# Mutating a minibinder against a Rheinheimera DUF3630 family protein

Target, a DUF3630 family protein from Rheinheimera: MSQPLQVTAFHVSTVYVNSGHVKKALAEQIPERLLLTPRVPATFADPFEPLKAWLQNINEFSQIQPEQGADWIQIRFYFQTQPFCLHYEHYSDCYWIDADSQASLVLLSQLAGFIASIEHNHRLSQP

Starting minibinder: SEELERRLDEAMEEFFDLQSESRRVRRRPDSGSPASMRRMVELKMMIIKVAKEIKKLKKMLAQ

Here is the predicted structure of the unmutated complex.
């Protein structure tokens, strides 16, 4: 009950739909979503509370609206006033973030950089 | 391996396309209709199939 909440560290990468070849050919790339990979393989029976806590512990995320079904988790949140959704899917063990608006899509690279900066600062915490 | 990574990329792309379609169908005004419910079941079956392939490929790449 009083277990310490640990921010789950994620390695973030961008995914470009139909863009595997587009990012090779175009001067401007617009990512479609962010793929999140846990740094340490998680064996949570239910990742819902850890994911919710991860979002809640980040001040730059707001309006957190969690939802789940039998085999999926979807947690809506706002970053820089724009909507995003954090997803988990049980069968694939995949975590990802979708942009829920056109304005959110433009911000995906900034969101990726922000998440990466959280991981970097965490790794540098030492006396 | 290059072939496993290519297969994983293709499966992930299909997976995300199916997930996006499933969200759109769930949020439609007629999401309770018999046609919409049949589509949601169909999408769930396709998602599960692709998701299991993804998990298998990830395990093969991890060794």
């Amino acid at each position: 009950m009083s277990q310490p909440l640990q921010v789950t560290a994620f390695h973030v990468s961008t995914v470009y739909v139909n863009s595997g070849h587009v990012k090779k050919a175009l001067a401007e790339q617009i990512p479609e979503r962010l793929l999140l990979t846990p740094r340490v393989p998680a064996t949570f029976a239910d990742p819902f509370e850890p994911l919710k806590a991860w979002l809640q512990n980040i001040n730059e995320f707001s309006q957190i609206q969690p939802e789940q079904g039998a085999d999926w988790i979807q947690i809506r949140f706002y970053f820089q006033t724009q909507p995003f959704c954090l997803h988990y899917e049980h069968y694939s063990d995949c975590y990802w973030i979708d942009a829920d608006s056109q304005a959110s899509l433009v911000l995906l690279s900034q969101l990726a950089g922000f998440i990466a900066s959280i991981e970097h600062n965490h790794r540098l915490s030492q006396p | 391996s290059e072939e496993l990574e290519r297969r994983l990329d293709e499966a992930m792309e299909e997976f995300f396309d199916l997930q996006s379609e499933s969200r759109r169908v769930r949020r439609r005004p007629d999401s309770g209709s018999p046609a919409s419910m049949r589509r949601m079941v169909e999408l769930k079956m396709m998602i599960i199939k692709v998701a299991k392939e993804i998990k298998k490929l990830k395990k093969m790449l991890a060794q």

All structures and binding outcomes here were computed by structure prediction, and none was measured in an experiment.

## Alanine 51 to phenylalanine

Mutating the binder's alanine 51 to phenylalanine was strongly disfavored by the calculation compared with the starting design, which served as the reference. Ala51, on the second helix, had rested against Tyr91 and Ser92 in a target loop. The mutant could not be placed reliably on the target, possibly because a ring did not fit where a methyl group had been.

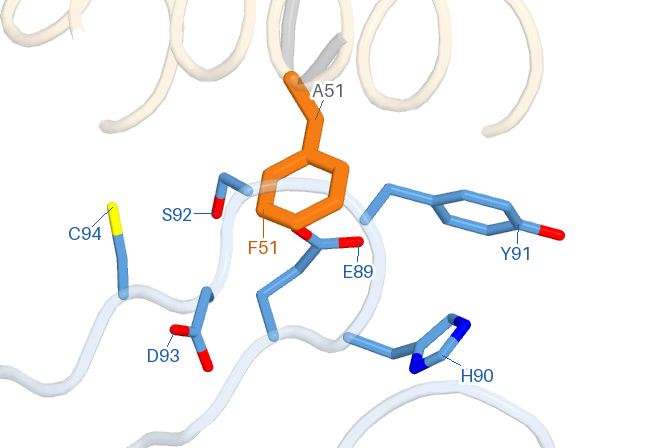
Alanine 51 to phenylalanine, overlaid on the earlier pose near target Tyr91 and Ser92, with the old side chain gray, the new one orange and target residues blue. Throughout, dashed lines are the polar contacts of just the one model drawn; some don't hold up in repeat predictions, and the text doesn't count them.

## Alanine 51 to tyrosine

Changing alanine 51 to tyrosine was also expected to hurt badly. The alanine's fit against the target's Tyr91 and Ser92 again gave way to an uncertain binding mode. A hydroxyl offered no rescue, which suggested that the ring's bulk was the problem.

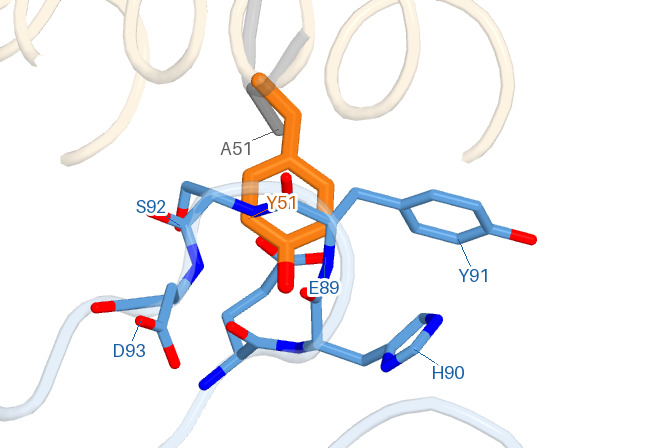
Alanine 51 to tyrosine, overlaid on the earlier pose beside target residues Glu89 through Asp93.

## Phenylalanine 16 to tyrosine and isoleucine 54 to leucine

The mutant combining phenylalanine 16 to tyrosine with isoleucine 54 to leucine came out behind in the prediction. Phe16, on the binder's first helix, had lain against the target's Arg33 and Trp96, while Ile54 on the second helix met target Ser92. No dependable complex emerged, so the cost could not be assigned to either the added hydroxyl or the altered branching.

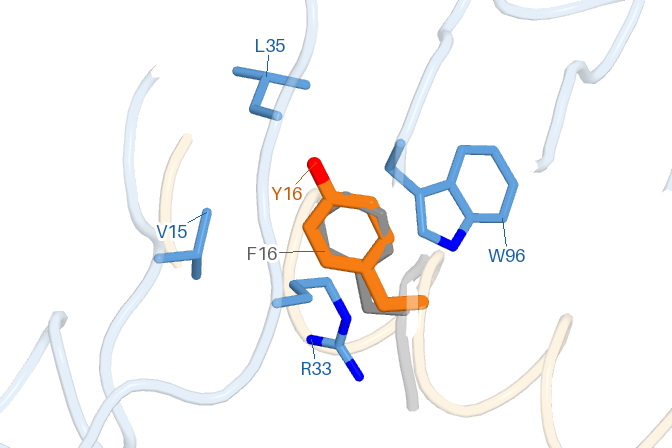
Phenylalanine 16 to tyrosine, shown with target Val15, Arg33, Leu35 and Trp96.

## Phenylalanine 15 to leucine and phenylalanine 16 to aspartate

Pairing phenylalanine 15 to leucine with phenylalanine 16 to aspartate was predicted to be very damaging. Both binder rings had touched the target's Trp96, with Phe15 also reaching Glu89 and Ser92, and Phe16 reaching Arg33. The mutant's placement was unresolved. Removing both rings and adding a charge plausibly spoiled a hydrophobic patch, though the two effects were not separated.

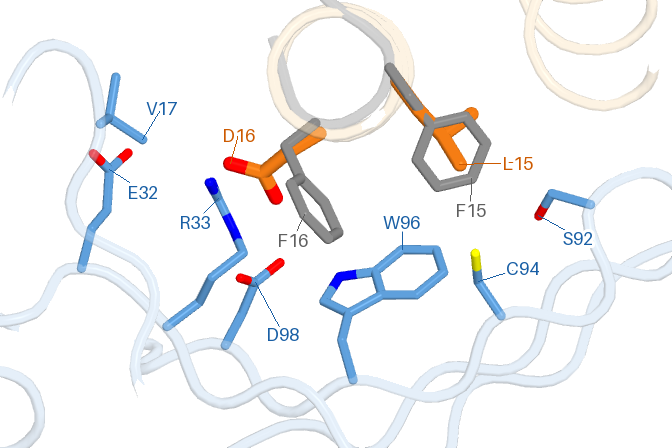
Phenylalanine 15 to leucine and phenylalanine 16 to aspartate, overlaid on the earlier pose near target Arg33, Ser92, Trp96 and Asp98.

## Methionine 12 to glutamine

The calculation disfavored methionine 12 to glutamine. On the first helix, Met12 had nestled against the target's Leu35 and Cys94, and the mutant had no well-defined position on the target. Glutamine is about as long as methionine, but its polar amide was probably a poor match for those nonpolar neighbors.

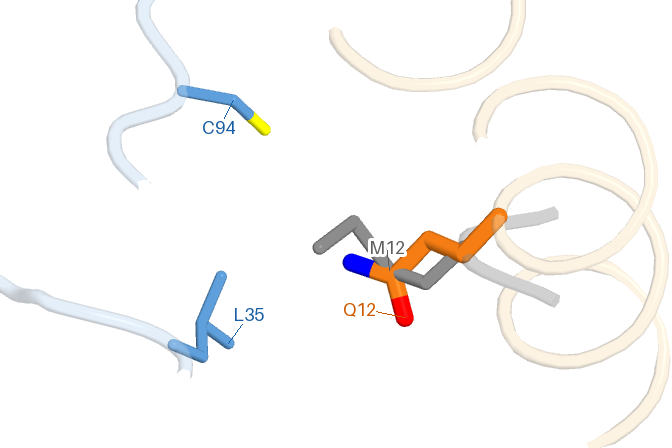
Methionine 12 to glutamine beside target Leu35 and Cys94.

## Glutamine 19 to tyrosine

Replacing glutamine 19 with tyrosine was expected to help greatly. This first-helix glutamine had only leaned on the target's Trp96. Tyrosine kept that contact, extended across target His87 and Glu89, and hydrogen bonded to Gln74 and His87. An unfavorable approach between binder Arg27 and target Arg76 also disappeared.

A rigid ring with a polar tip seemed well suited to these target strands, where aromatic and polar side chains lay together. This mutant became the reference.

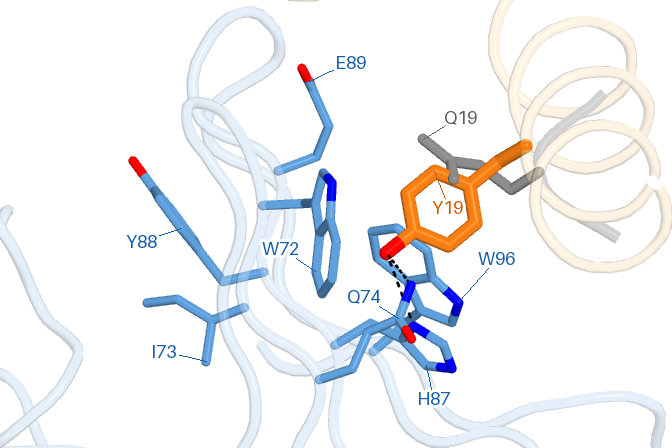
Glutamine 19 to tyrosine among target Trp72, Gln74, His87, Glu89 and Trp96.

## Phenylalanine 16 to tryptophan

With phenylalanine 16 changed to tryptophan, the mutant fell far behind the new reference in the prediction. Phe16 had fitted against the target's Arg33 and Trp96, but the tryptophan version found no convincing arrangement. Being aromatic was apparently not enough, and the larger indole may have been the wrong shape.

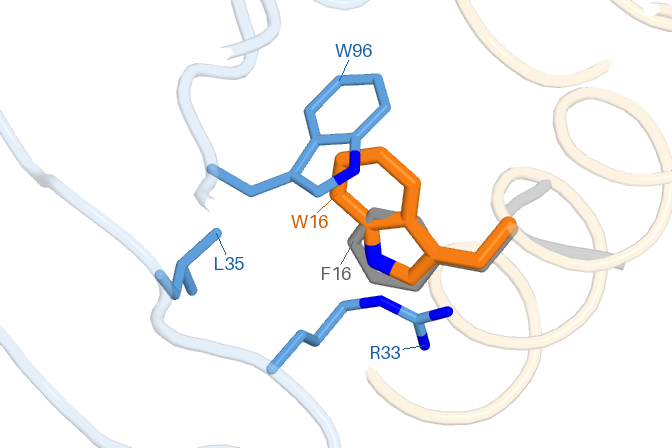
Phenylalanine 16 to tryptophan, overlaid on the earlier pose near target Arg33, Leu35 and Trp96.

## Phenylalanine 16 to leucine and arginine 26 to alanine

Making phenylalanine 16 to leucine together with arginine 26 to alanine was heavily disfavored by the calculation. Besides giving up the ring against target Arg33 and Trp96, this removed a first-helix arginine that had formed a salt bridge to target Glu67, lain against Trp72 and hydrogen bonded to Gln74. Alanine could offer neither that reach nor that charge. The modelled complex was unreliable, and either loss could have been responsible.

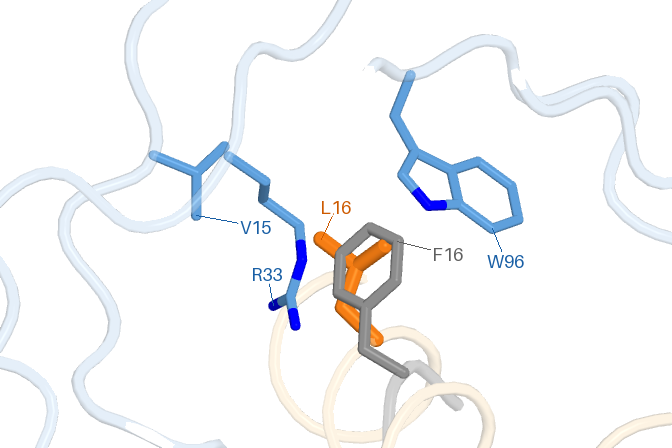
Phenylalanine 16 to leucine, shown with target Val15, Arg33 and Trp96.

## Tyrosine 19 to valine

Tyrosine 19 to valine was predicted to be damaging. Valine only grazed the target's Arg33 and Trp96 and could not reproduce the tyrosine's hydrogen bonds to Gln74 and His87. The binder shifted, its Arg26 left target Glu67 and Trp72, and its Arg23 came near the like-charged target Arg33. New contacts from binder Phe16 to target Leu35 and binder Ser20 to target Arg33 evidently did not compensate.

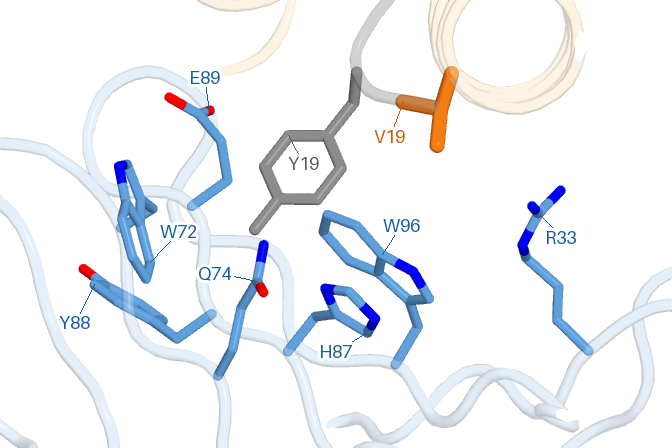
Tyrosine 19 to valine, with target Arg33, Gln74, His87, Glu89 and Trp96.

## Phenylalanine 15 to valine

A large setback was predicted for phenylalanine 15 to valine. The ring had spanned the target's Glu89, Ser92 and Trp96, whereas valine held no consistent contact. Binder Phe16 picked up target Leu35 and Cys94, but binder Tyr19 lost its hydrogen bonds to Gln74 and His87. Phe15 may therefore have helped seat the helix so that the tyrosine could reach its partners.

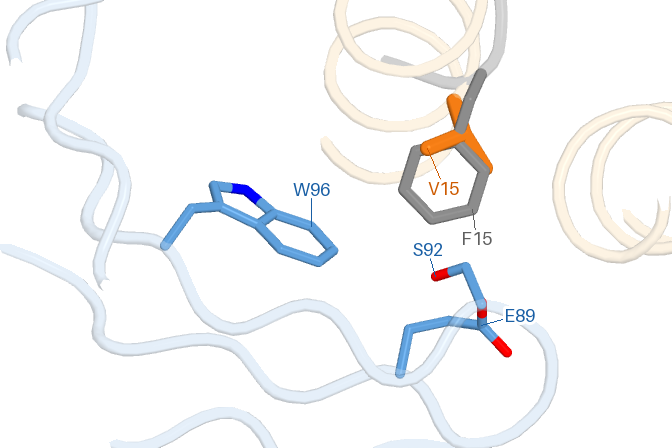
Phenylalanine 15 to valine near target Glu89, Ser92 and Trp96.

## Phenylalanine 16 to methionine

Swapping phenylalanine 16 to methionine was expected to hurt severely. With the ring against target Arg33 and Trp96 gone, the prediction settled on no trustworthy complex. Since both a flexible hydrophobic chain and a larger ring had fared poorly alone, this spot seemed to favor phenylalanine's particular size and flat shape.

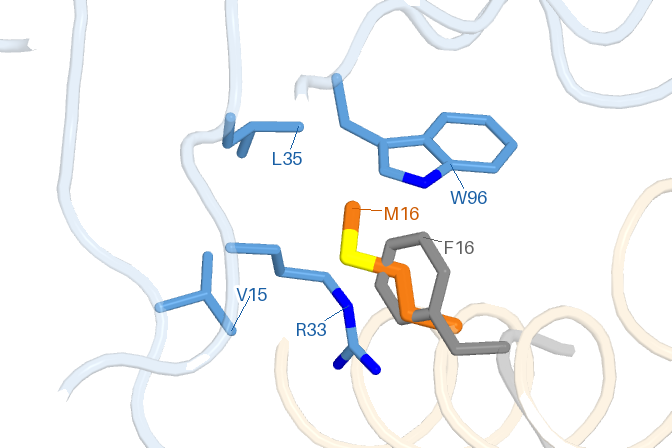
Phenylalanine 16 to methionine among target Val15, Arg33, Leu35 and Trp96.

## Tyrosine 19 to aspartate

The tyrosine 19 to aspartate mutant came out far behind in the prediction. The ring's packing and hydrogen bonds vanished, leaving a negative charge near the target's Asp98. Salt bridges from binder Arg23 to target Asp100 and binder Arg26 to target Glu67 broke too. Charge repulsion on top of lost packing could explain why aspartate fared worse than valine.

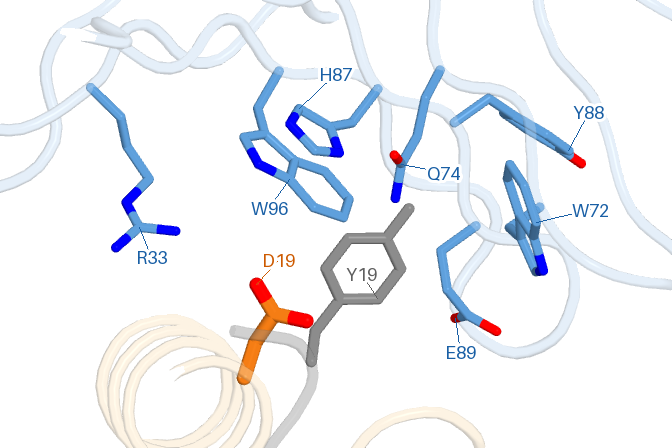
Tyrosine 19 to aspartate, with target Arg33, Gln74, His87, Glu89 and Trp96.

## Phenylalanine 15 to leucine and phenylalanine 16 to serine

The calculation strongly disfavored phenylalanine 15 to leucine combined with phenylalanine 16 to serine. Leu15 still touched the target's Glu89 and Trp96 but missed Ser92, and Ser16 hydrogen bonded to target Arg33, Trp96 and Asp98. Binder Tyr19 exchanged its bonds to Gln74 and His87 for one to Glu89. New hydrogen bonds apparently could not make up for the missing rings and the tyrosine's lost partners, although neither mutation could be blamed alone.

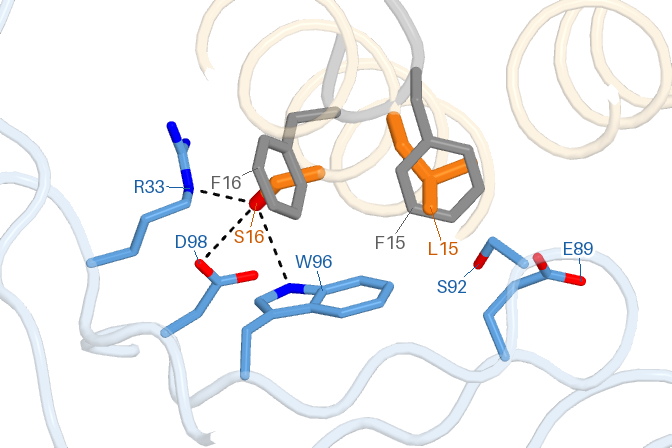
Phenylalanine 15 to leucine and phenylalanine 16 to serine, with target Arg33, Glu89, Ser92, Trp96 and Asp98.

## Isoleucine 48 to valine and lysine 52 to tryptophan

Isoleucine 48 to valine plus lysine 52 to tryptophan was predicted to be highly damaging. Both second-helix residues had pressed against the target's Tyr91. Valine still did, but tryptophan hardly met it despite its size. On the other helix, Tyr19 lost its hydrogen bond to target His87, Arg26 lost its salt bridge to Glu67, and Arg27 approached target Arg76 again. One or both mutations may have disturbed how the whole binder sat.

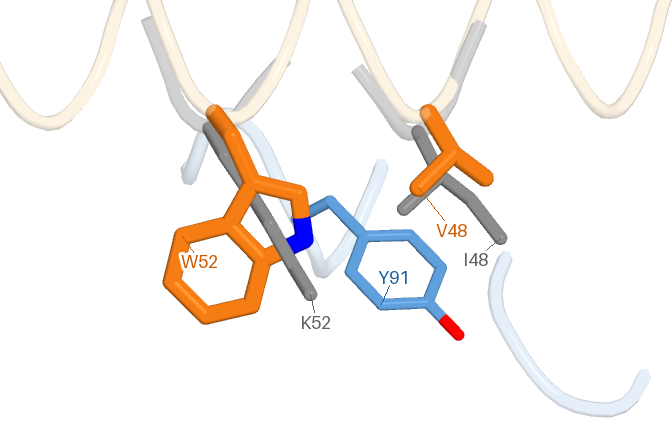
Isoleucine 48 to valine and lysine 52 to tryptophan beside target Tyr91.

## Alanine 51 to glycine

Trimming alanine 51 to glycine was predicted to be advantageous. Glycine only brushed the target's Tyr91 and Ser92, where alanine had packed, so the contacts did not explain the gain. Together with the aromatic mutants, the result suggested that this loop needed room, perhaps enough to outweigh glycine's usual cost in a helix. The mutant became the reference, carrying Tyr19 and Gly51.

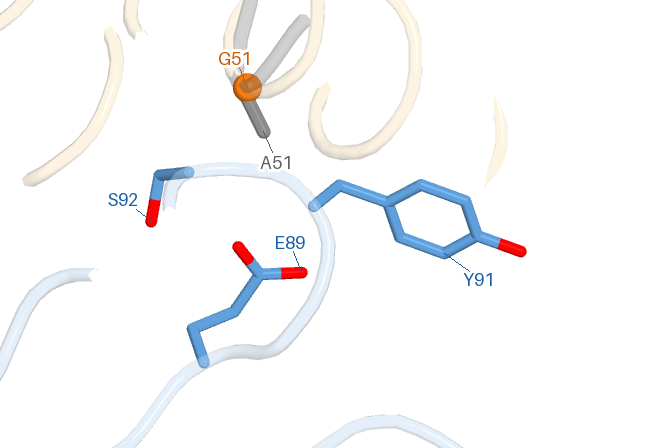
Alanine 51 to glycine near target Glu89, Tyr91 and Ser92.

## Lysine 58 to arginine

Lysine 58 to arginine was predicted to be tolerated, leaving the outcome about the same. Near the end of the second helix, Lys58 had hydrogen bonded to the backbone of target Ser92 and Asp93. Arginine kept the positive charge but made only glancing contact with those residues and Cys94, so the bonds may not have been essential. The reference kept its lysine.

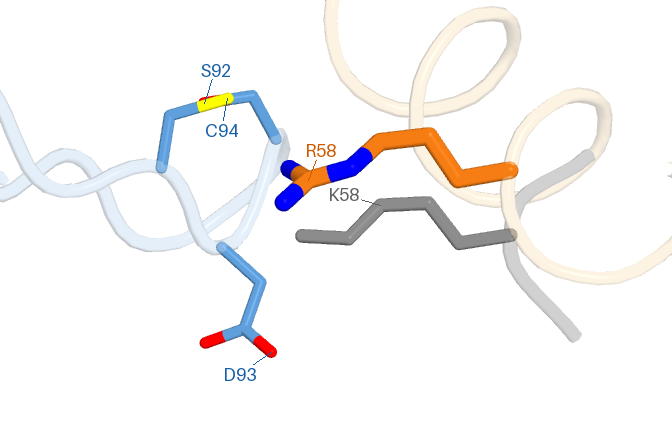
Lysine 58 to arginine beside target Ser92, Asp93 and Cys94.

## Methionine 12 to leucine and arginine 23 to threonine

The double mutant of methionine 12 to leucine and arginine 23 to threonine came out ahead in the prediction. Leu12 stayed nonpolar but touched the target's Leu35 and Cys94 more lightly than methionine had. Further along the first helix, Arg23 had lain against target Cys85 and His87 and paired with Asp100, while Thr23 instead hydrogen bonded to Gln74.

A short polar side chain may have fitted better there, but neither mutation was tried alone, so neither earned the credit. Both were carried into the new reference.

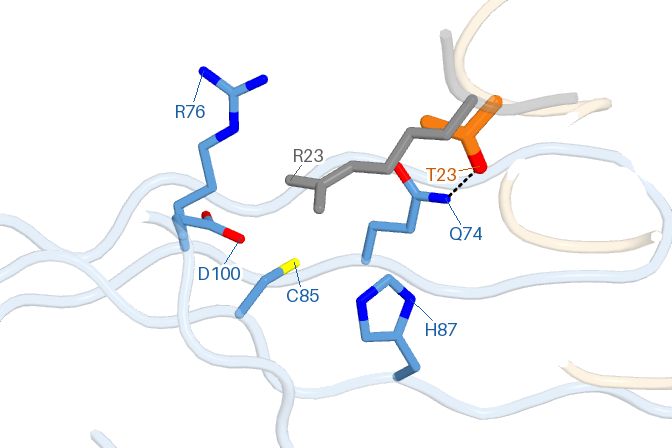
Arginine 23 to threonine among target Gln74, Arg76, Cys85, His87 and Asp100.

## Tyrosine 19 to tryptophan

Mutating tyrosine 19 to tryptophan was expected to hurt. The indole still met the target's Glu89 and Trp96, but lost the packing on Trp72 and His87 and the hydrogen bonds to Gln74 and His87. Binder Thr23 also let go of target Gln74, and binder Arg26 of Glu67 and Trp72. Tyrosine's advantage thus seemed to depend on its shape and hydroxyl as well as its aromatic surface, and it was retained.

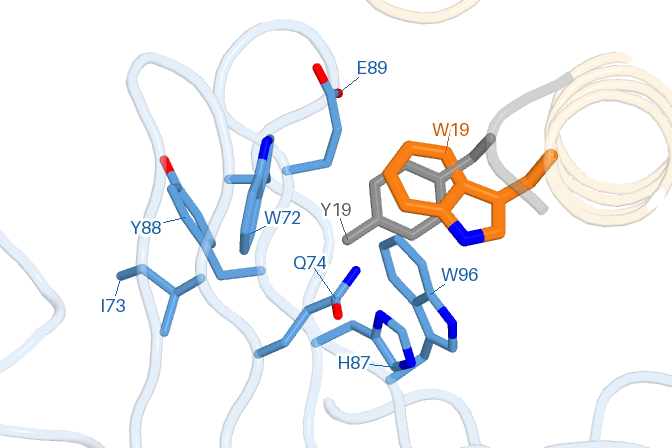
Tyrosine 19 to tryptophan among target Trp72, Gln74, His87, Glu89 and Trp96.

## What this target wants from a binder

The best design combined methionine 12 to leucine, glutamine 19 to tyrosine, arginine 23 to threonine and alanine 51 to glycine. It came out far ahead of the starting design in the prediction, with a confidently modelled interface.

Final minibinder: SEELERRLDEALEEFFDLYSESTRVRRRPDSGSPASMRRMVELKMMIIKVGKEIKKLKKMLAQ

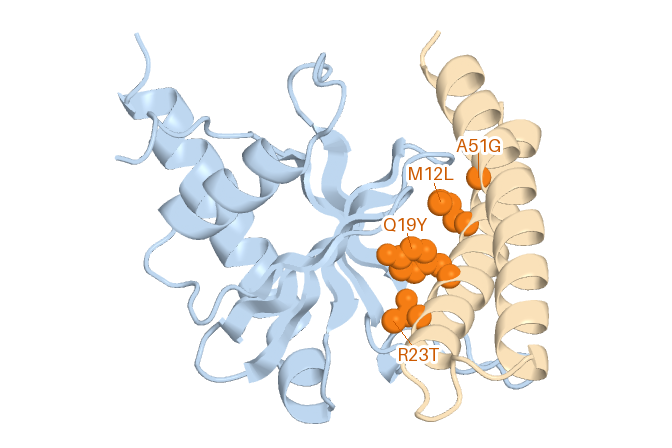
The final complex, with the target pale blue, the binder pale orange and side chains that differ from the start as orange spheres.

On the binder's first helix, the predictions favored an aromatic cluster around the target's Trp96. That meant phenylalanines at 15 and 16, with tyrosine at 19 extending to hydrogen bond with target Gln74 and His87. They also favored keeping position 12 nonpolar, and threonine at 23 in combination with leucine at 12. Binder Arg26 and Arg27 paired with target Glu67 and bonded to Gln74, though their individual value was not isolated and Arg27 remained close to target Arg76.

On the second helix, the predictions favored leaving room at position 51 for the target's Tyr91 and Ser92 loop, with glycine the best residue tried. Binder Ile48, Lys52 and Ile54 lay against that loop, while binder Lys44 paired with target Asp71 and binder Lys55 met Asp93. Position 58 accepted lysine or arginine.

The predictions argued against a ring at binder position 51, glutamine at 12, a small or acidic residue at 19, and every tested replacement of Phe15 or Phe16. Extra bulk was no shortcut either, since each mutant that introduced a tryptophan, at 16, 19 or 52, was disfavored.